Q: Which surface of the target does the binder cover? The target is a HutD/Ves family protein from Klebsiella, and the binder is a nanobody.

Target: DAPFLWRASIATLQADGPFSPFPGVDRVITLLAGRPLRLRGEEIDHPLALWQPWAFPGEWELSSVGIVEPGLDFNVMTQRGR

Starting nanobody: QWQLVESGGGLVQAGGSLRLSCTASGFTFSLDAMGWYRQTAGNEREWVAAILRDGSTYYADSVKGRFTISRDNAKNTVYLQMNSLKPEDTAVYYCAAFHIGNGNPLDFTIYWGQGTPVTVSS

Predicted complex (target, then binder):
Amino acid sequence: DAPFLWRASIATLQADGPFSPFPGVDRVITLLAGRPLRLRGEEIDHPLALWQPWAFPGEWELSSVGIVEPGLDFNVMTQRGR
Amino acid sequence: QWQLVESGGGLVQAGGSLRLSCTASGFTFSLDAMGWYRQTAGNEREWVAAILRDGSTYYADSVKGRFTISRDNAKNTVYLQMNSLKPEDTAVYYCAAFHIGNGNPLDFTIYWGQGTPVTVSS
Repeated sequence: DAPFLWRASIATLQADGPFSPFPGVDRVITLLAGRPLRLRGEEIDHPLALWQPWAFPGEWELSSVGIVEPGLDFNVMTQRGR
Repeated sequence: QWQLVESGGGLVQAGGSLRLSCTASGFTFSLDAMGWYRQTAGNEREWVAAILRDGSTYYADSVKGRFTISRDNAKNTVYLQMNSLKPEDTAVYYCAAFHIGNGNPLDFTIYWGQGTPVTVSS
């Protein structure tokens, strides 16, 4: 049931801005379009390259930084546990 | 062996319409999403539209309202209806398919077609 539930979504990245946190969720983000950017938080500064998946806990409070043209990301969220 | 085969490209006058098709075959797994990219000489591929397994659709701002992506699941075919075409839409259009292997989101793979040229004359 819940341990195998995961959802995929696509989001446009128009400008630098915060990501909403999702408690209880593990996330994988993959940049599908646009120039490389950074995902930045309190102790996090991760370069996100085109077509390179990156996994992070949904509780993290991250922002996208360095968006100079519109981009597209592919998000996979897996409910943690169970 | 897997294939993504595009068709429907060609020459069309500005203001005209074209419908692109992309048929997926030979995959031993279900594809999680499909979409369209386009490329002009000397530039990086530009995303155009995508459709997820659940039917949700997404468009680049430059084509929103003019292009419609759709899917026929029985035929494993994705369509891109391109209306009100402009010379700026001239490009080679590539079909893309996305797969997440073995339930592991880090096992993300993109599959590309060979492309179908579209020329929009003024």

A: It covers a largely hydrophobic face of beta strands, including target Ile10, Val28, Leu32, Leu72, Phe74 and Val76, along with loop residues Trp51 and Pro53. All structures and outcomes here are computed predictions, with nothing measured at the bench. Numbering runs sequentially along each chain, not by an antibody scheme. Each candidate is compared with the baseline, the best design so far.

Q: What does Ala33→Val do in the binder's CDR1, where alanine makes no lasting contact?

A: Predicted affinity is higher, and this becomes the baseline. Valine reaches target Phe74, so its extra methyl groups probably fill space beside the ring.

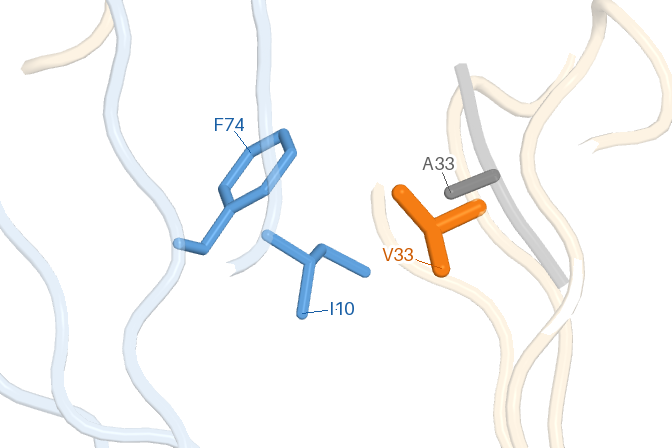
Binder Ala33→Val, with the old side chain in gray, the new one in orange, and target Ile10 and Phe74 in blue. Here and below, any dashes link polar atoms that lie close in one sampled model; the text goes by what most predictions agree on, which may be fewer bonds.

Q: In CDR3, Leu106 lies against target Val28, Pro53 and Ala55. What about Leu106→Met?

A: The substitution is predicted to be harmless but no improvement, so leucine stays. Methionine keeps target Val28 and Pro53, suggesting that a flexible chain of similar size can stand in.

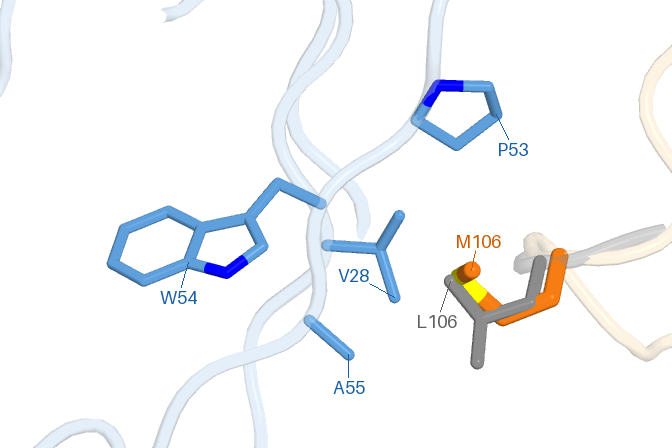
Leu106→Met beside target Val28, Pro53, Trp54 and Ala55.

Q: Its neighbor Pro105 touches target Val28 and Val76. How does Pro105→Val fare?

A: It is expected to hurt, and proline remains. No reliable binding arrangement emerges, so contacts cannot explain why. Proline's ring restricts the backbone and may hold the loop in shape.

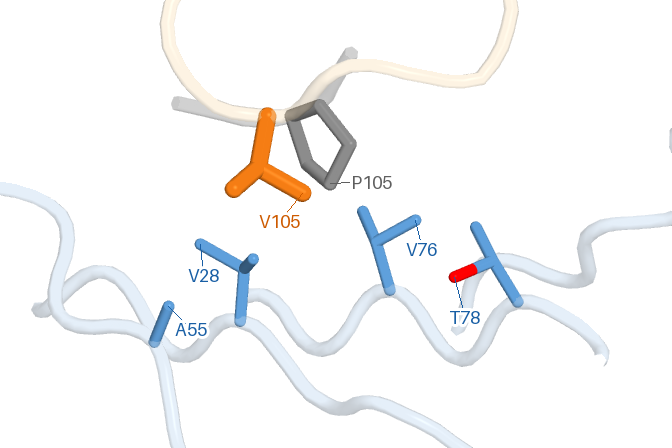
Pro105→Val overlaid on the earlier pose, with target Val28, Ala55, Val76 and Thr78.

Q: And Leu106→Phe, at the leucine that meets target Val28, Pro53 and Ala55?

A: Predicted affinity is lower, so the baseline stands. The nanobody's placement becomes uncertain. A rigid ring may fit poorly where leucine and methionine can adapt.

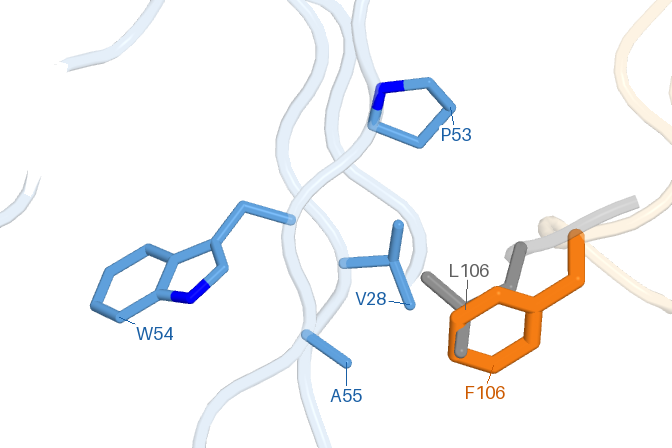
Leu106→Phe near target Val28, Pro53, Trp54 and Ala55.

Q: What about Tyr58→Trp/Ile100→Val? Tyr58 in CDR2 touches target Ile10, and Ile100 in CDR3 touches target Trp6 and Phe74.

A: The pair is computed to be favorable, and both join the baseline. Tryptophan spans target Ile10 and Leu72, while valine keeps target Phe74 and trades Trp6 for Val76. The broader ring may bury more hydrophobic surface and the smaller chain may settle more easily, but neither can be credited alone.

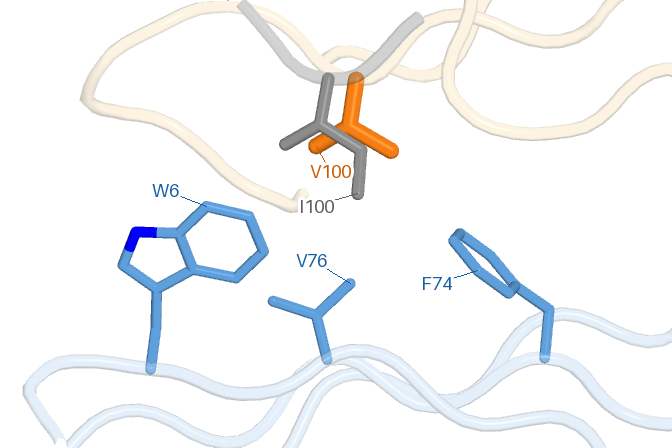
Ile100→Val with target Trp6, Phe74 and Val76.

Q: Leu52 in CDR2 also rests on target Ile10. What does Leu52→Ile do?

A: It is predicted to impair binding and is dropped. Isoleucine only grazes target Leu72, and the nanobody shifts. Binder Phe98 gains target Trp51 and Phe74, while binder Leu106 loses target Pro53 and Trp54. Branching closer to the backbone may spoil the fit against target Ile10.

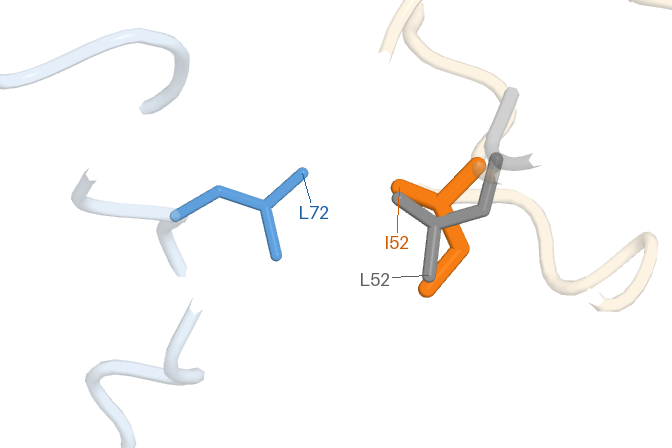
Leu52→Ile near target Leu72, with the old binder overlaid on the new pose.

Q: Binder Val100 now sits on target Phe74 and Val76. What happens with Val100→Asp?

A: Predicted affinity is far lower, so valine stays. The complex has no well-defined structure. Burying a carboxylate among nonpolar side chains would probably strip away its water without supplying a partner.

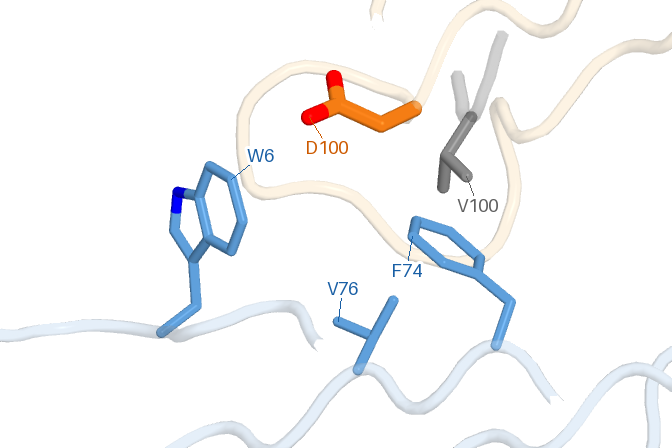
Val100→Asp beside target Trp6, Phe74 and Val76.

Q: Phe108 in CDR3 contacts target Thr30, Leu32, Pro53 and Phe74. How about Phe108→Tyr?

A: This candidate is computed to be unfavorable and is set aside. Tyrosine retains only target Pro53, and the nanobody moves. Binder Tyr37 gains a hydrogen bond to target Trp51, but binder Val33, Trp47 and Trp58 lose target Phe74, Leu72 and Ile10, respectively. The site may lack room for the added hydroxyl.

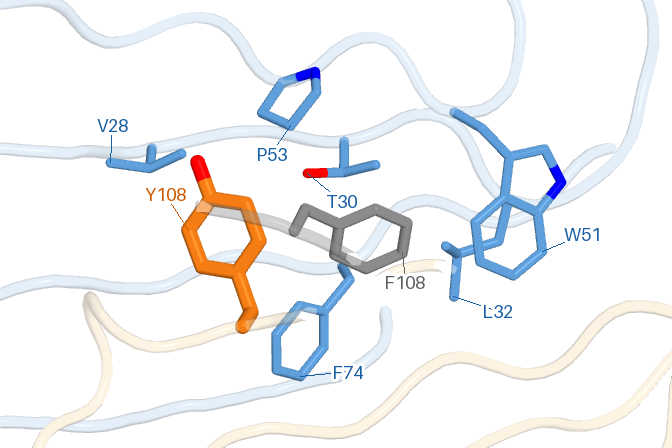
Phe108→Tyr among target Val28, Thr30, Leu32, Trp51, Pro53 and Phe74.

Q: What of Leu106→Ile? In this baseline, the leucine touches target Val28, Pro53, Trp54 and Ala55.

A: It is expected to hurt badly, and leucine is retained. There is no dependable pose to inspect. Since methionine is tolerated and phenylalanine is not, shape seems to matter beyond hydrophobicity, and isoleucine's branch next to the backbone may distort the loop.

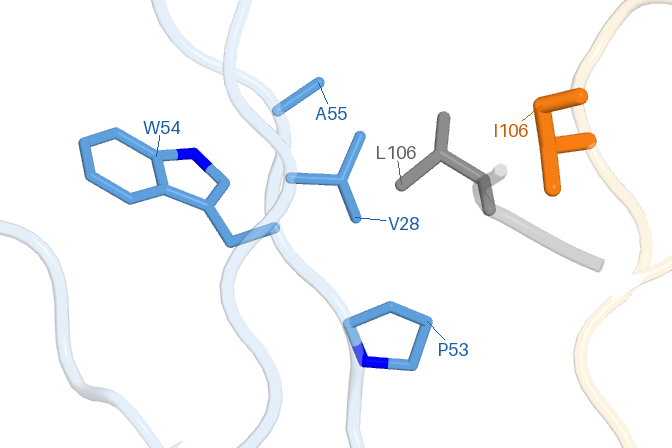
Leu106→Ile overlaid on the earlier pose, with target Val28, Pro53, Trp54 and Ala55.

Q: And Phe108→Ile, replacing the ring that lies on target Thr30, Leu32, Pro53 and Phe74?

A: Predicted affinity is much higher, making this the new baseline. Isoleucine keeps target Pro53 and Phe74 and adds Val28. Target Trp51 gains a hydrogen bond with binder Tyr37 and contact with binder Phe98, though binder Pro105 and Leu106 give up some contacts. A compact aliphatic chain may let the surrounding interface seat better than either aromatic ring does.

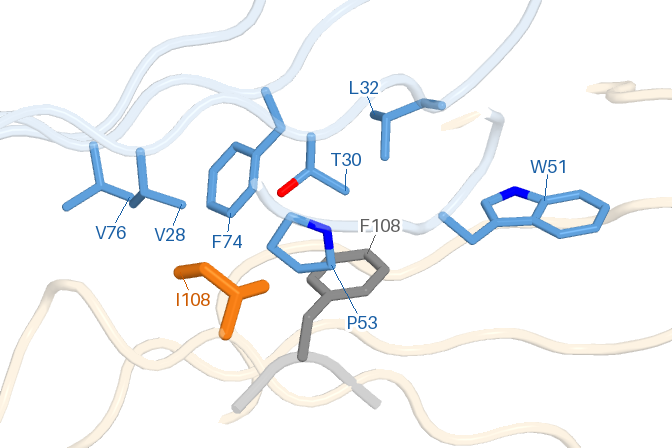
Phe108→Ile among target Val28, Thr30, Leu32, Trp51, Pro53, Phe74 and Val76.

Q: Asn102 in CDR3 has no consistent target contact. What does Asn102→Pro do?

A: Predicted affinity is essentially unchanged, and asparagine stays. Proline makes no lasting contact either, although binder Phe98 gains target Thr30 and Phe74. The loop apparently tolerates a stiffer backbone here.

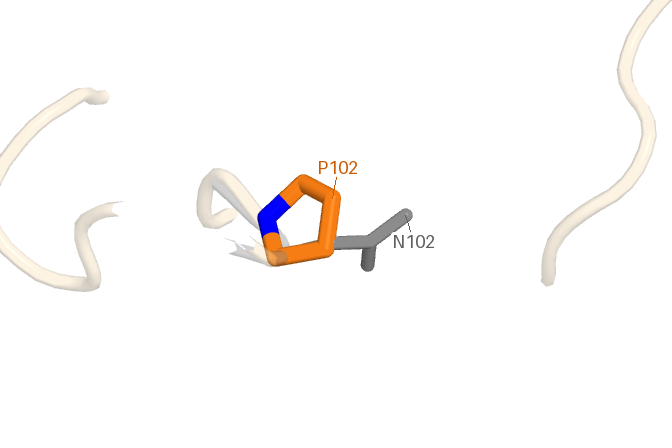
Asn102→Pro, with no target residue near enough to draw.

Q: Phe98, also in CDR3, lies against target Leu32 and Trp51. How does Phe98→Leu compare?

A: It is predicted to be very harmful, so the ring is kept. Leucine touches target Thr30, Trp51 and Phe74 but not Leu32. Binder Val33 loses target Ile10, and binder Ile108 loses target Phe74. Other contacts form, but they may not replace the support that a flat ring gives its neighbors.

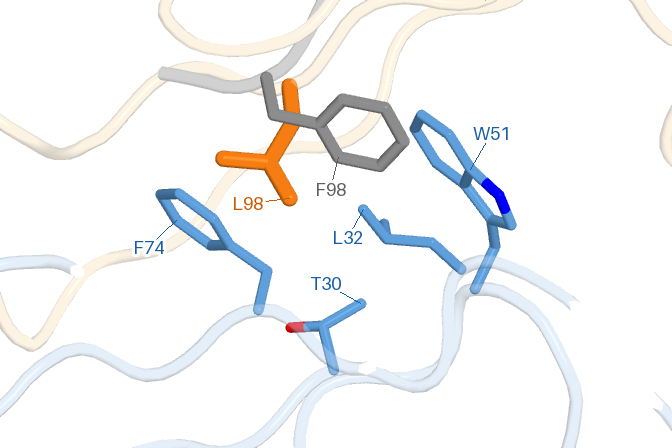
Phe98→Leu with target Thr30, Leu32, Trp51 and Phe74.

Q: What about Ala96→Met, at the base of CDR3, where alanine has no regular target partner?

A: This is computed to be strongly unfavorable and is not kept. Methionine finds no partner either, and among several rearrangements, binder Phe98 loses target Trp51 and binder Pro105 loses target Trp6. The added bulk may disturb the loop from within.

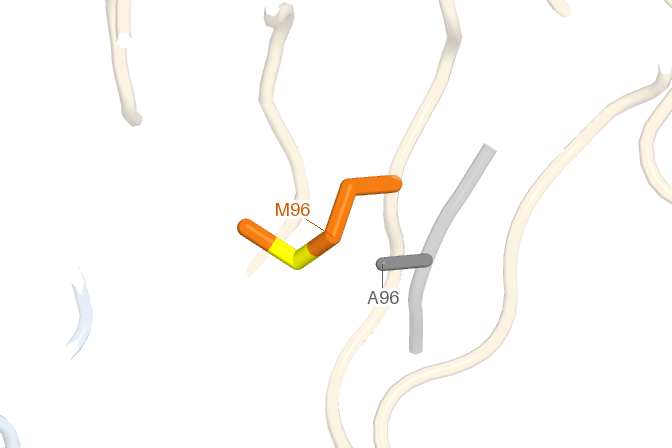
Ala96→Met, with no target residue close enough to show.

Q: And the combination Ala96→Met/Thr109→Ser? Neither original CDR3 residue has a stable target contact.

A: Predicted affinity is far below that of the baseline, which stands. Neither new residue engages the target, and binder Tyr37 and Phe98 both lose target Trp51. Methionine alone is already predicted to be very harmful, so it is the likelier cause, and serine offers no rescue.

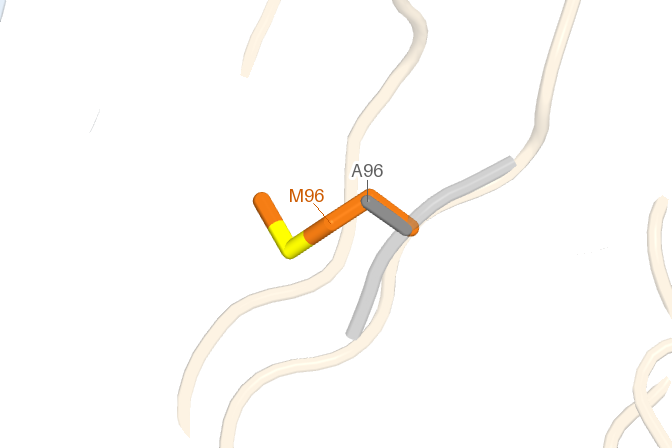
Ala96→Met with the old binder overlaid on the new pose and no target residue within drawing range.

Q: How about Phe98→Leu/Asn102→Pro? The phenylalanine touches target Leu32 and Trp51, while the asparagine has no steady partner.

A: Together they are predicted to impair binding severely, and neither is adopted. Leucine again meets target Thr30, Trp51 and Phe74, proline remains unengaged, and binder Val100 loses target Val76. The single substitutions point to the missing ring as the probable cause.

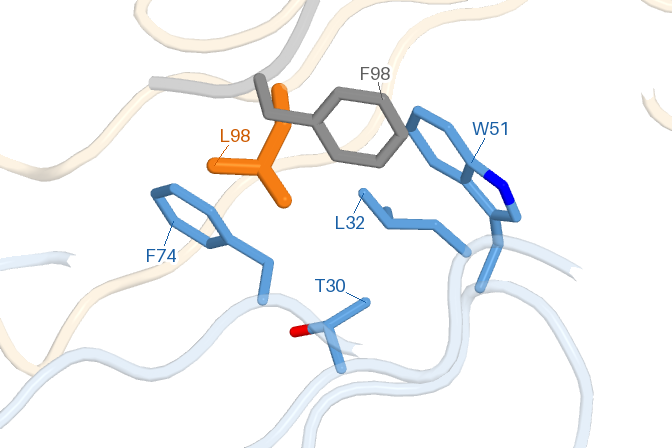
Phe98→Leu in the paired candidate, with target Thr30, Leu32, Trp51 and Phe74.

Q: Gly103 in CDR3 makes no persistent contact. What follows from Gly103→Arg?

A: Much lower affinity is predicted, so glycine remains. Arginine forms no lasting contact, and binder Phe98 loses target Trp51 while binder Ile110 gains it. These changes explain little, but the loop may need a backbone turn that glycine adopts easily.

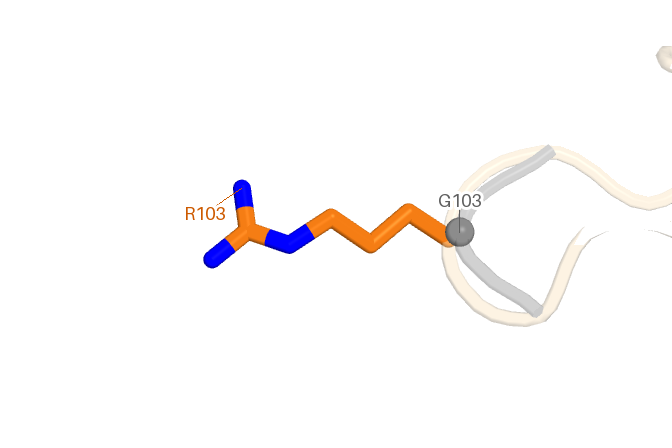
Gly103→Arg, with no target residue near enough to appear.

Q: Binder Pro105 now nestles against target Phe4, Trp6 and Thr78. What does Pro105→Tyr do?

A: It is expected to hurt greatly, leaving the baseline in place. The nanobody cannot be positioned with confidence. As with valine, losing proline's constraint may unsettle the loop, and tyrosine adds considerable bulk.

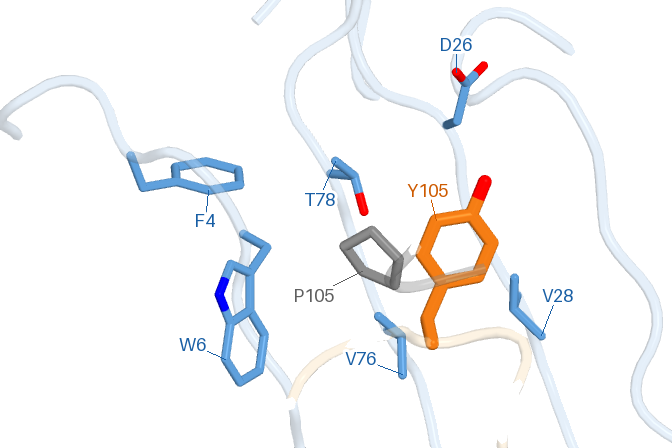
Pro105→Tyr among target Phe4, Trp6, Asp26, Val28, Val76 and Thr78.

Q: And Val100→Arg, where the valine now touches target Trp6, Phe74 and Val76?

A: The candidate is computed to be highly unfavorable and is discarded. No trustworthy pose results. With aspartate also faring poorly, this hydrophobic patch appears to reject charge of either sign.

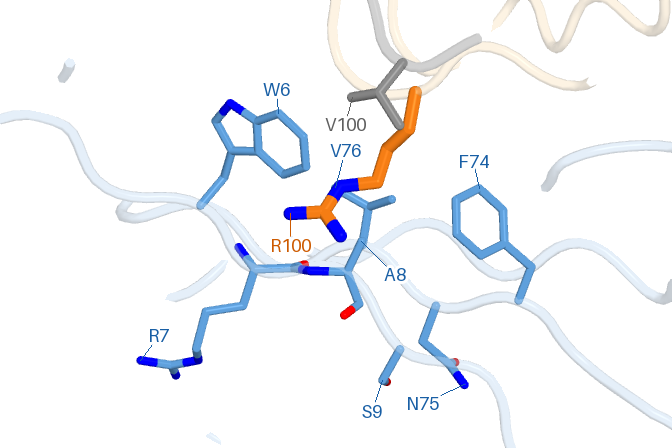
Val100→Arg overlaid on the earlier pose, with target residues including Trp6, Ala8, Phe74 and Val76.

Q: Ala50 in CDR2 just brushes target Leu72. What about Ala50→Lys?

A: Predicted affinity is far lower, and alanine stays. The binding geometry is unresolved, but a long, charged chain probably has too little room or water beside target Leu72.

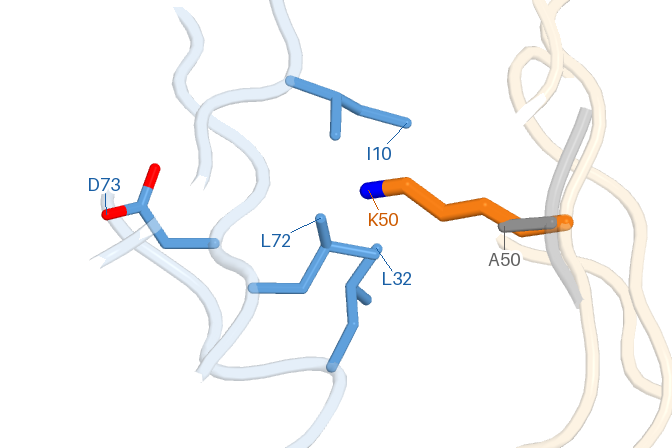
Ala50→Lys overlaid on the earlier pose, with target Ile10, Leu32, Leu72 and Asp73.

Q: Which design comes out best overall?

A: It is the one carrying Ala33→Val/Tyr58→Trp/Ile100→Val/Phe108→Ile. Its predicted affinity is far higher than the starting nanobody's, and its interface is modelled with confidence.

Final nanobody: QWQLVESGGGLVQAGGSLRLSCTASGFTFSLDVMGWYRQTAGNEREWVAAILRDGSTWYADSVKGRFTISRDNAKNTVYLQMNSLKPEDTAVYYCAAFHVGNGNPLDITIYWGQGTPVTVSS

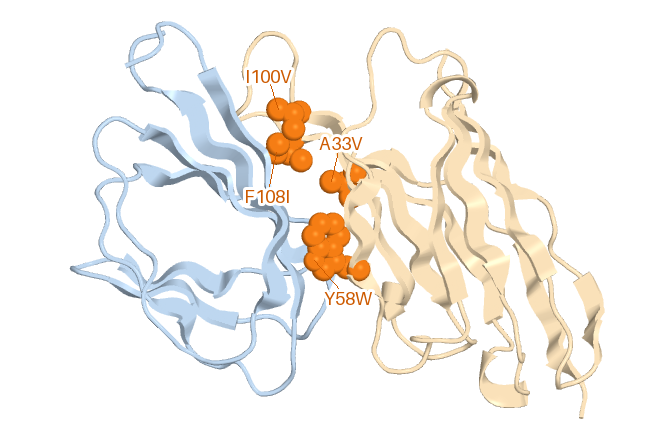
The whole final complex, with the target in pale blue, the binder in pale orange, and side chains that differ from the start as orange spheres.

Q: So what does this target want from a binder?

A: The predictions favor closely fitted hydrophobic side chains across its strands. Binder Val33, Leu52 and Trp58 gather around target Ile10, and binder Trp47 joins Trp58 on target Leu72. Compact aliphatic residues suit binder positions 100 and 108, both against target Phe74, whereas position 98 does better with phenylalanine than leucine. That ring meets target Trp51, as do framework Tyr37, Arg45 and Trp112. Binder Tyr37 also hydrogen-bonds to target Trp51 and the backbone of target Leu32, although no candidate tests these framework residues.

Within the binder, the predictions also favor keeping Pro105, Gly103 and the small alanines at 50 and 96, with leucine at 106, where methionine is tolerated. They disfavor charge at 50 or 100, aromatic rings at 105, 106 or 108, and isoleucine in place of leucine at 52 or 106. Even residues that make no target contact, such as those at 96 and 103, can matter greatly to predicted binding, probably because they shape the loop.